Replacing residues in a minibinder against Dde_2170

The target is the UPF0235 protein Dde_2170 from Oleidesulfovibrio alaskensis.

Target sequence: MNDKEYLCPAAQGLWRLKVWAQPGAKHSGIAGLYDGRVRIRLSAPAVDNKANKELIRFVAQLCGVKQNRVRLESGVSSRKKVLLIERDTMPVLDVPETGHQEQPNIAEGDEFHGNARP

Starting binder, the first baseline: SDGMSEEERLAFHRLVVKRRLRRERGLNPDEGDDEPMSPEDEAQMRREQEPYLADAKRVRAEEAAQ

Co-folded model of the target and the binder:
Amino acid sequence: MNDKEYLCPAAQGLWRLKVWAQPGAKHSGIAGLYDGRVRIRLSAPAVDNKANKELIRFVAQLCGVKQNRVRLESGVSSRKKVLLIERDTMPVLDVPETGHQEQPNIAEGDEFHGNARP
Amino acid sequence: SDGMSEEERLAFHRLVVKRRLRRERGLNPDEGDDEPMSPEDEAQMRREQEPYLADAKRVRAEEAAQ
Repeated sequence: MNDKEYLCPAAQGLWRLKVWAQPGAKHSGIAGLYDGRVRIRLSAPAVDNKANKELIRFVAQLCGVKQNRVRLESGVSSRKKVLLIERDTMPVLDVPETGHQEQPNIAEGDEFHGNARP
Repeated sequence: SDGMSEEERLAFHRLVVKRRLRRERGLNPDEGDDEPMSPEDEAQMRREQEPYLADAKRVRAEEAAQ
């Protein structure tokens, strides 16, 4: 009954990962699931494409691939992001599933480009 | 826009196929990213990847409708 759609094939050797990005954390890490997406904390601010670059770096590390195998397909300025991952086999992500459905709803100027509060 | 253009998606798909073909042929998959594909390889890539590209458009349209 449980259908996980946060990770699906996009082509032969290519995978699509749906992410809910949370910038401004102390350490990058998987933080569970939210709205059918993997929640990922990012140790980078939501300014000057820094969070997007850290997301690519972190996901490449998780999947055991070079950074040039990971591309941001959508969500450049949104918490709702989709990544493409080049890998011969499906990436394995250890996503905590049940009991960690925390709602990440600190809605501080929802744009990923940050706001005037340093 | 807020992501890859259609042209960028096609370019990345092409790169994925190039690297896979290099690996299958016993070559270094990381060498030659900038080299053009032969016409034969390009035809093979089109046959293999086109259904996925069409399906990707459908999936993105469904996501946007949410």

All structures here are computed, and every verdict on binding is a prediction drawn from them rather than a measurement.

Problem. V16, in the binder's first helix, rests against target E86. Is predicted binding better after V16K, or not?

Solution. No, it is worse. The lysine touches target L14 and E86 and hydrogen-bonds to the backbone of Q12, while binder H13 and Y52 lose contacts. It forms no salt bridge with E86, so its charge may be poorly compensated beside the leucine.

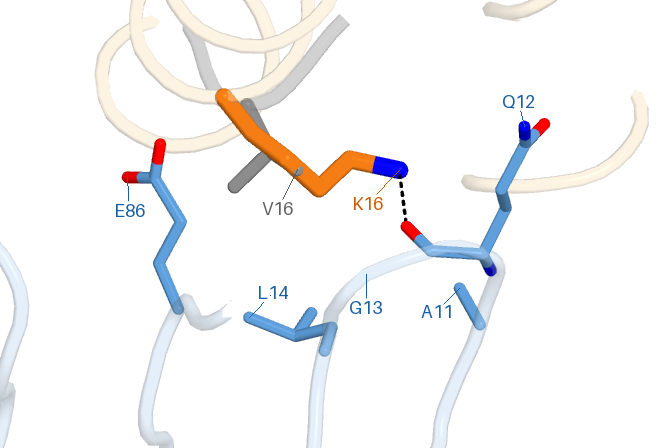
V16K near target Q12, L14 and E86, with the old side chain gray, the new one orange and target residues blue. Dashes in these pictures mark polar contacts in a single prediction; only those that persist from model to model count as bonds in the text.

Problem. E48, in the binder's second helix, only grazes target Q12. What is the predicted verdict on E48Q?

Solution. Neutral. The amide hydrogen-bonds to Q12, but a bond at the edge of the interface probably offers little over bonding to water.

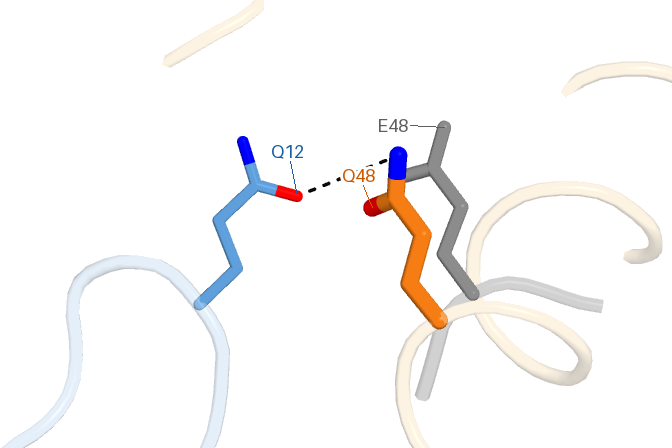
E48Q beside target Q12.

Problem. Binder loop residue D30 forms salt bridges with target K66 and R69. Is D30Q expected to be harmful or helpful?

Solution. Neither, apparently. The glutamine gives up the bridges and merely brushes R69. Either these charge pairs are worth little, or new contacts elsewhere, such as binder F12 with target R69, offset their loss.

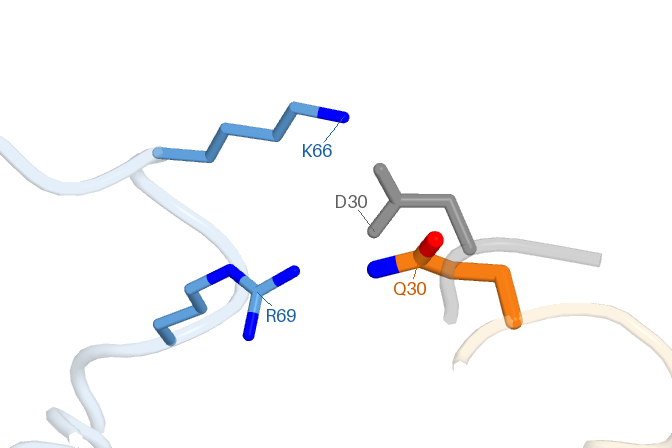
D30Q with target K66 and R69.

Problem. Y52, in the binder's second helix, lies against target A10 and A11. How does Y52H affect the computed favourability of binding?

Solution. It is essentially unaffected. The smaller ring hardly reaches either alanine, which suggests that close contact with them is dispensable.

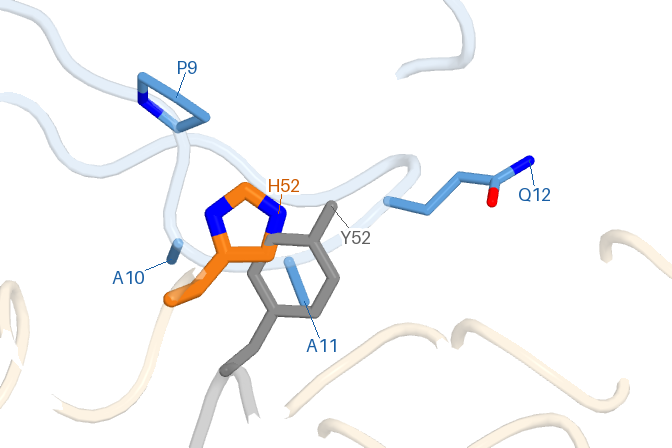
Y52H near target A10 and A11.

Problem. F12, in the binder's first helix, sits against target L14, R71 and L84. Does F12Y improve predicted binding?

Solution. No, the mutant is worse. The tyrosine keeps those neighbours and adds a hydrogen bond to target E86. Stripping water from a hydroxyl beside the leucines may cost more than that bond returns.

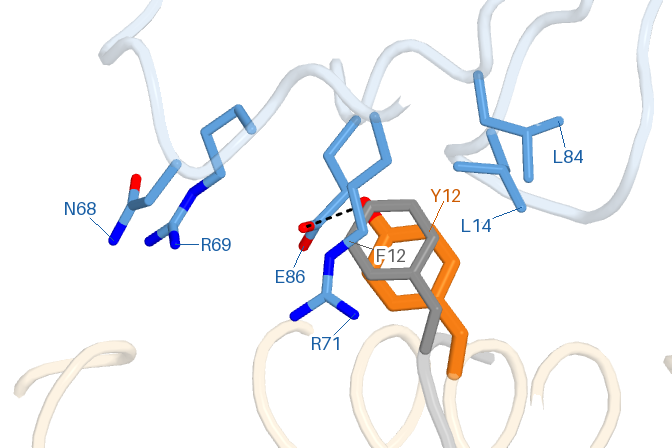
F12Y among target L14, R71, L84 and E86.

Problem. Binder loop residue M4 lies along target R71, L72 and E73, with a backbone-to-backbone hydrogen bond to E73. What verdict does the prediction give on M4H?

Solution. Neutral. The histidine still touches E73, but now hydrogen-bonds to the backbone of L72 instead. Binder D2 loses some bonds to the target, while binder D55 gains a salt bridge with target R16. The gains and losses plausibly cancel.

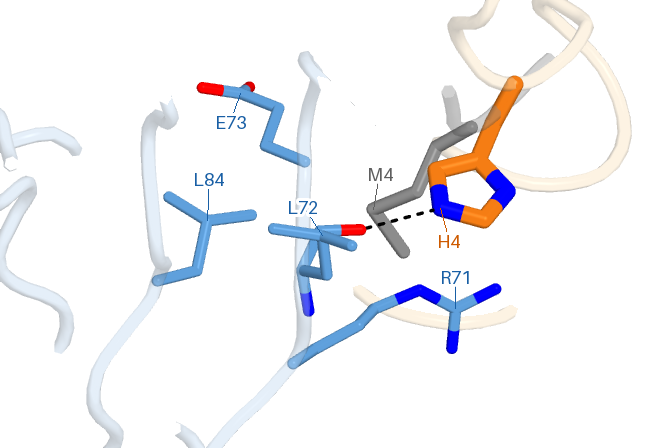
M4H along target R71, L72 and E73.

Problem. D2, near the binder's N-terminus, hydrogen-bonds to the backbone of target G75, V76 and S77, and to the S77 side chain. Is D2N predicted to harm or help?

Solution. It helps, apparently, and this mutant becomes the baseline. The asparagine keeps nearly the same network, including the backbone pairing with G75 and V76. A neutral amide can both donate and accept hydrogen bonds and sheds water more easily than a carboxylate, which may suit this uncharged loop.

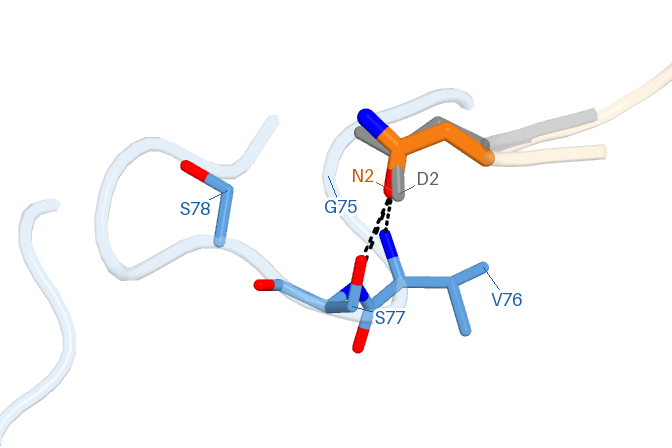
D2N against target G75, V76 and S77.

Problem. E62, in the binder's second helix, has no lasting contact with the target. What does E62H do to the modelled favourability of binding?

Solution. It goes down. The histidine makes no lasting contact either. Binder V59 loses touch with target R16, and binder D30 with target K66, but the contacts give no direct explanation.

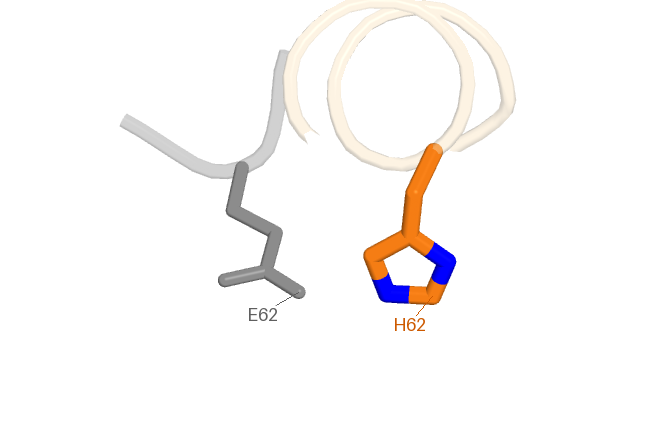
E62H, with the old binder overlaid on the new pose and no target residue near enough to draw.

Problem. R23, in the binder's first helix, forms a salt bridge with target D88. Is binding expected to be better after R23Y?

Solution. Not better; about the same. The tyrosine only skims D88, so the bridge appears to contribute little.

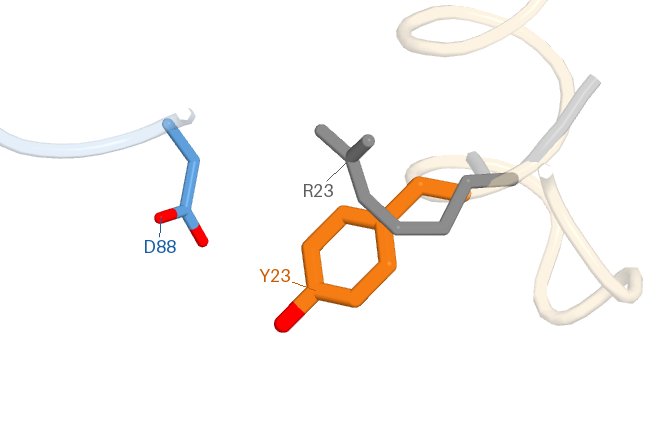
R23Y beside target D88.

Problem. Binder V16 still rests against target E86. What is the computed verdict on V16I?

Solution. Neutral. The isoleucine reaches target L14 as well as E86. Since the lysine did so too and fared worse, the position seems to tolerate a little extra hydrocarbon more readily than a long, charged side chain.

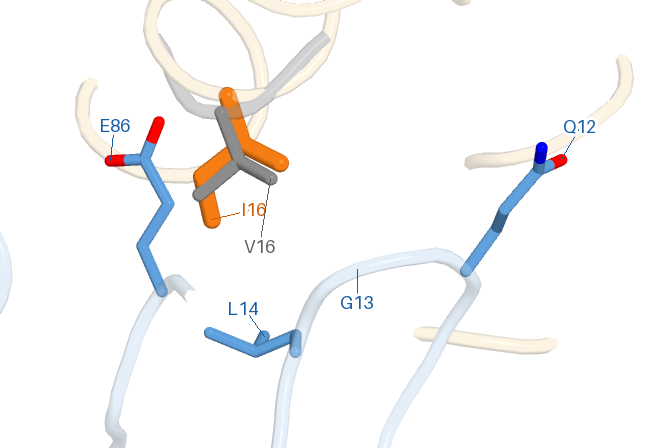
V16I near target L14 and E86.

Problem. E63, in the binder's second helix, forms a salt bridge with target R37 and touches V82. Is E63S harmful or helpful in the model?

Solution. Neither, apparently. The serine hydrogen-bonds to target S74 instead, while binder V59 takes up contact with target V82. That rearrangement may make up for the lost bridge.

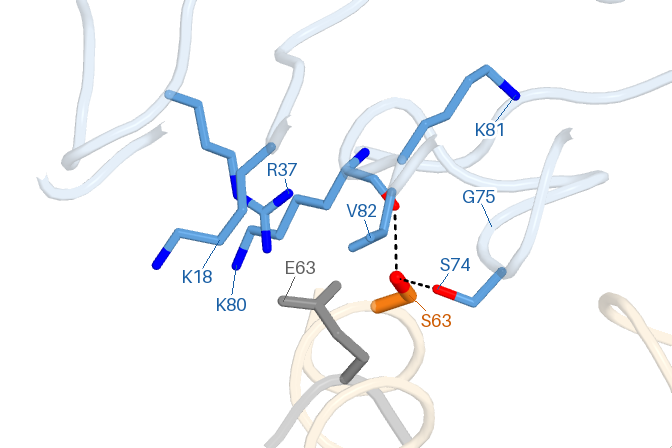
E63S with target R37, S74 and V82.

Problem. Binder E62 remains without a stable partner on the target. How is the predicted favourability of binding affected by E62D?

Solution. It holds about level. The aspartate finds no partner either. Set beside E62H, this hints that negative charge matters here, perhaps through longer-range attraction to the target's basic residues.

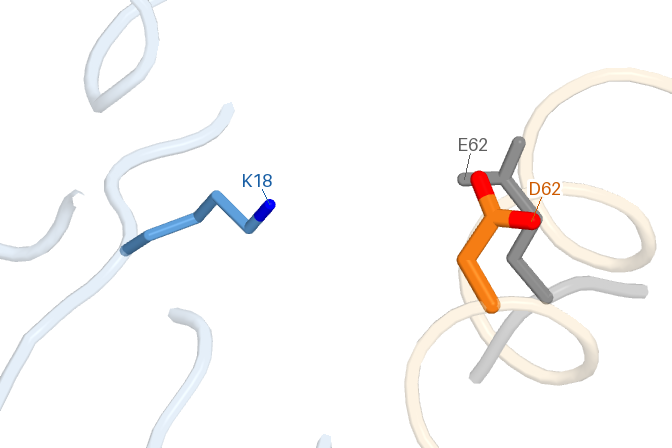
E62D near target K18.

Problem. Binder E48 is still only in glancing contact with target Q12. Is modelled binding better after E48W, or not?

Solution. No, it is worse. The tryptophan settles against Q12, and binder V59 loses its contact with target R16. Glutamine was tolerated here, so the bulky ring is a likelier cause than the loss of charge.

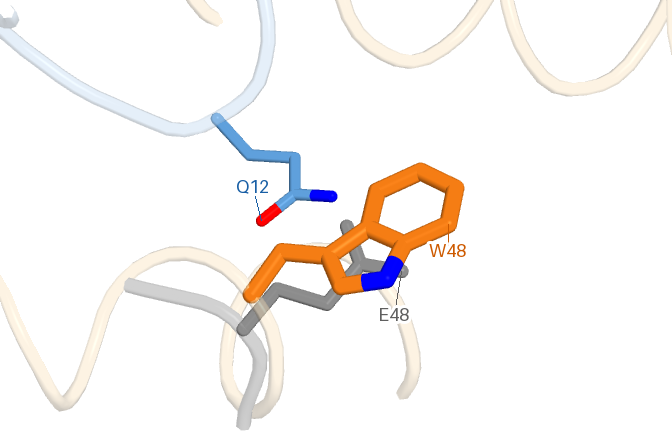
E48W beside target Q12, with the old binder overlaid on the new pose.

Problem. R60, in the binder's second helix, makes only faint contact with target E73. What is the predicted verdict on R60L?

Solution. Beneficial, and the baseline now carries D2N/R60L. The leucine just brushes target E73 and S74. Binder Q66 gains a hydrogen bond to target R37, and binder R9 no longer sits close to target R16, but each of these shifts also occurs in a neutral mutant. Removing a positive charge near a basic surface may help, though the contacts do not settle it.

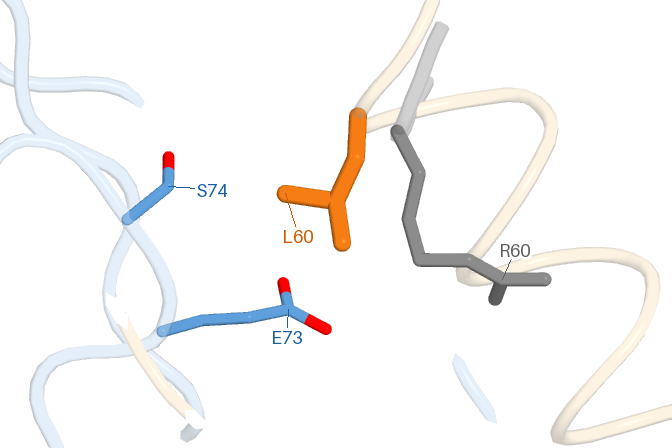
R60L near target E73 and S74.

Problem. D55, in the binder's second helix, forms a salt bridge with target R16 in the current baseline. Should we expect D55Y to be harmful or helpful?

Solution. Very harmful, by the prediction. The bridge is gone and the tyrosine lies against target C8, while binder Y52 shifts from target L14 toward P9 and A10. Lost charge pairing and added bulk may together unseat the helix.

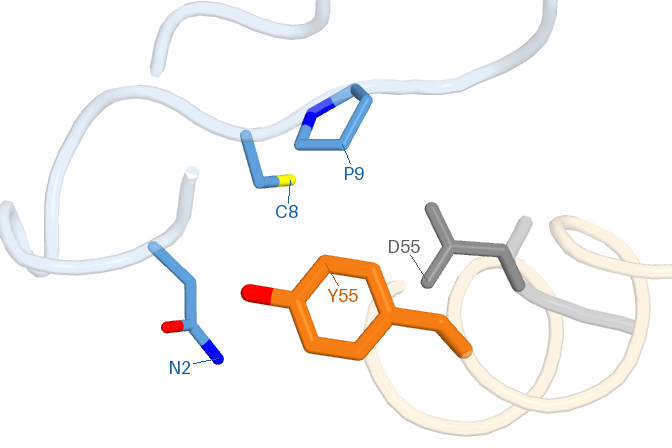
D55Y near target C8 and P9, with the old binder overlaid on the new pose.

Problem. Binder M4 now touches target R71, L72, E73 and L84, and keeps its backbone bond to E73. How does M4E affect the computed favourability of binding?

Solution. It goes down. The glutamate forms a salt bridge with R71 but lets go of the rest, and binder N2 loses its bond to the backbone of target S77. Methionine and histidine both stay against E73 and bond to this strand's backbone, so keeping that hold seems to matter more than a new charge pair.

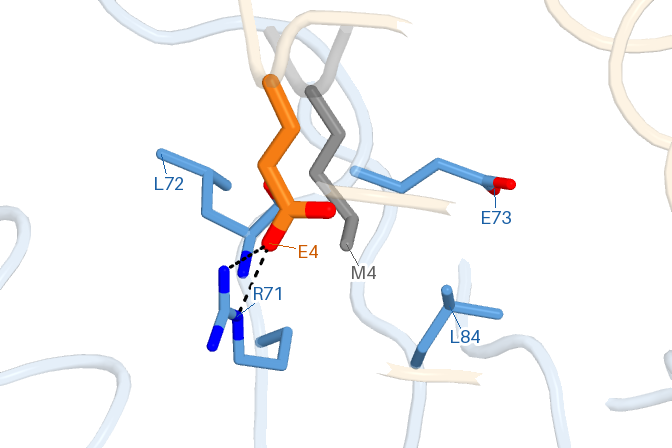
M4E with target R71, L72, E73 and L84.

The best design is therefore D2N/R60L, which has a confidently modelled interface and is predicted to bind far better than the starting binder.

Final sequence: SNGMSEEERLAFHRLVVKRRLRRERGLNPDEGDDEPMSPEDEAQMRREQEPYLADAKRVLAEEAAQ

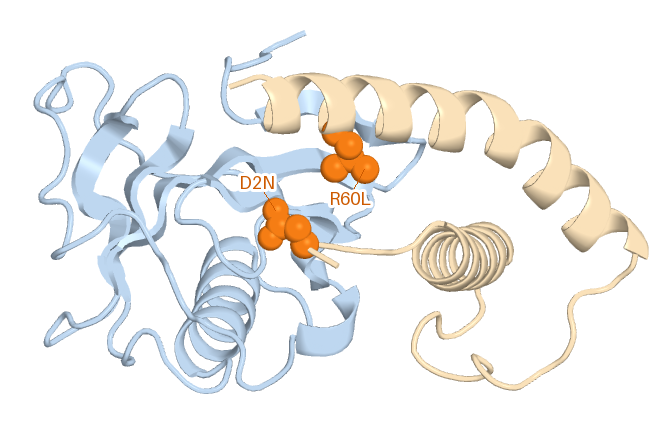
The final complex, with the target pale blue, the binder pale orange and the side chains changed by D2N/R60L as orange spheres.

What, then, does this target want? The predictions favor a binder whose N-terminal segment hydrogen-bonds along the target backbone from L72 to S77, with asparagine rather than aspartate at position 2 and methionine or histidine rather than glutamate at 4. In the first helix they favor phenylalanine over tyrosine at 12, against target L14 and L84, and valine or isoleucine over lysine at 16.

In the second helix they favor aspartate at 55, facing target R16, leucine over arginine at 60, and an acidic residue at 62. Large aromatic rings at 48 and 55 are best avoided. The salt bridges from binder positions 23, 30 and 63, and the tyrosine at 52, can each be given up individually with little predicted change. A new hydrogen bond or salt bridge does not by itself improve predicted binding, especially when it displaces existing contacts or puts a polar group beside the target's leucines.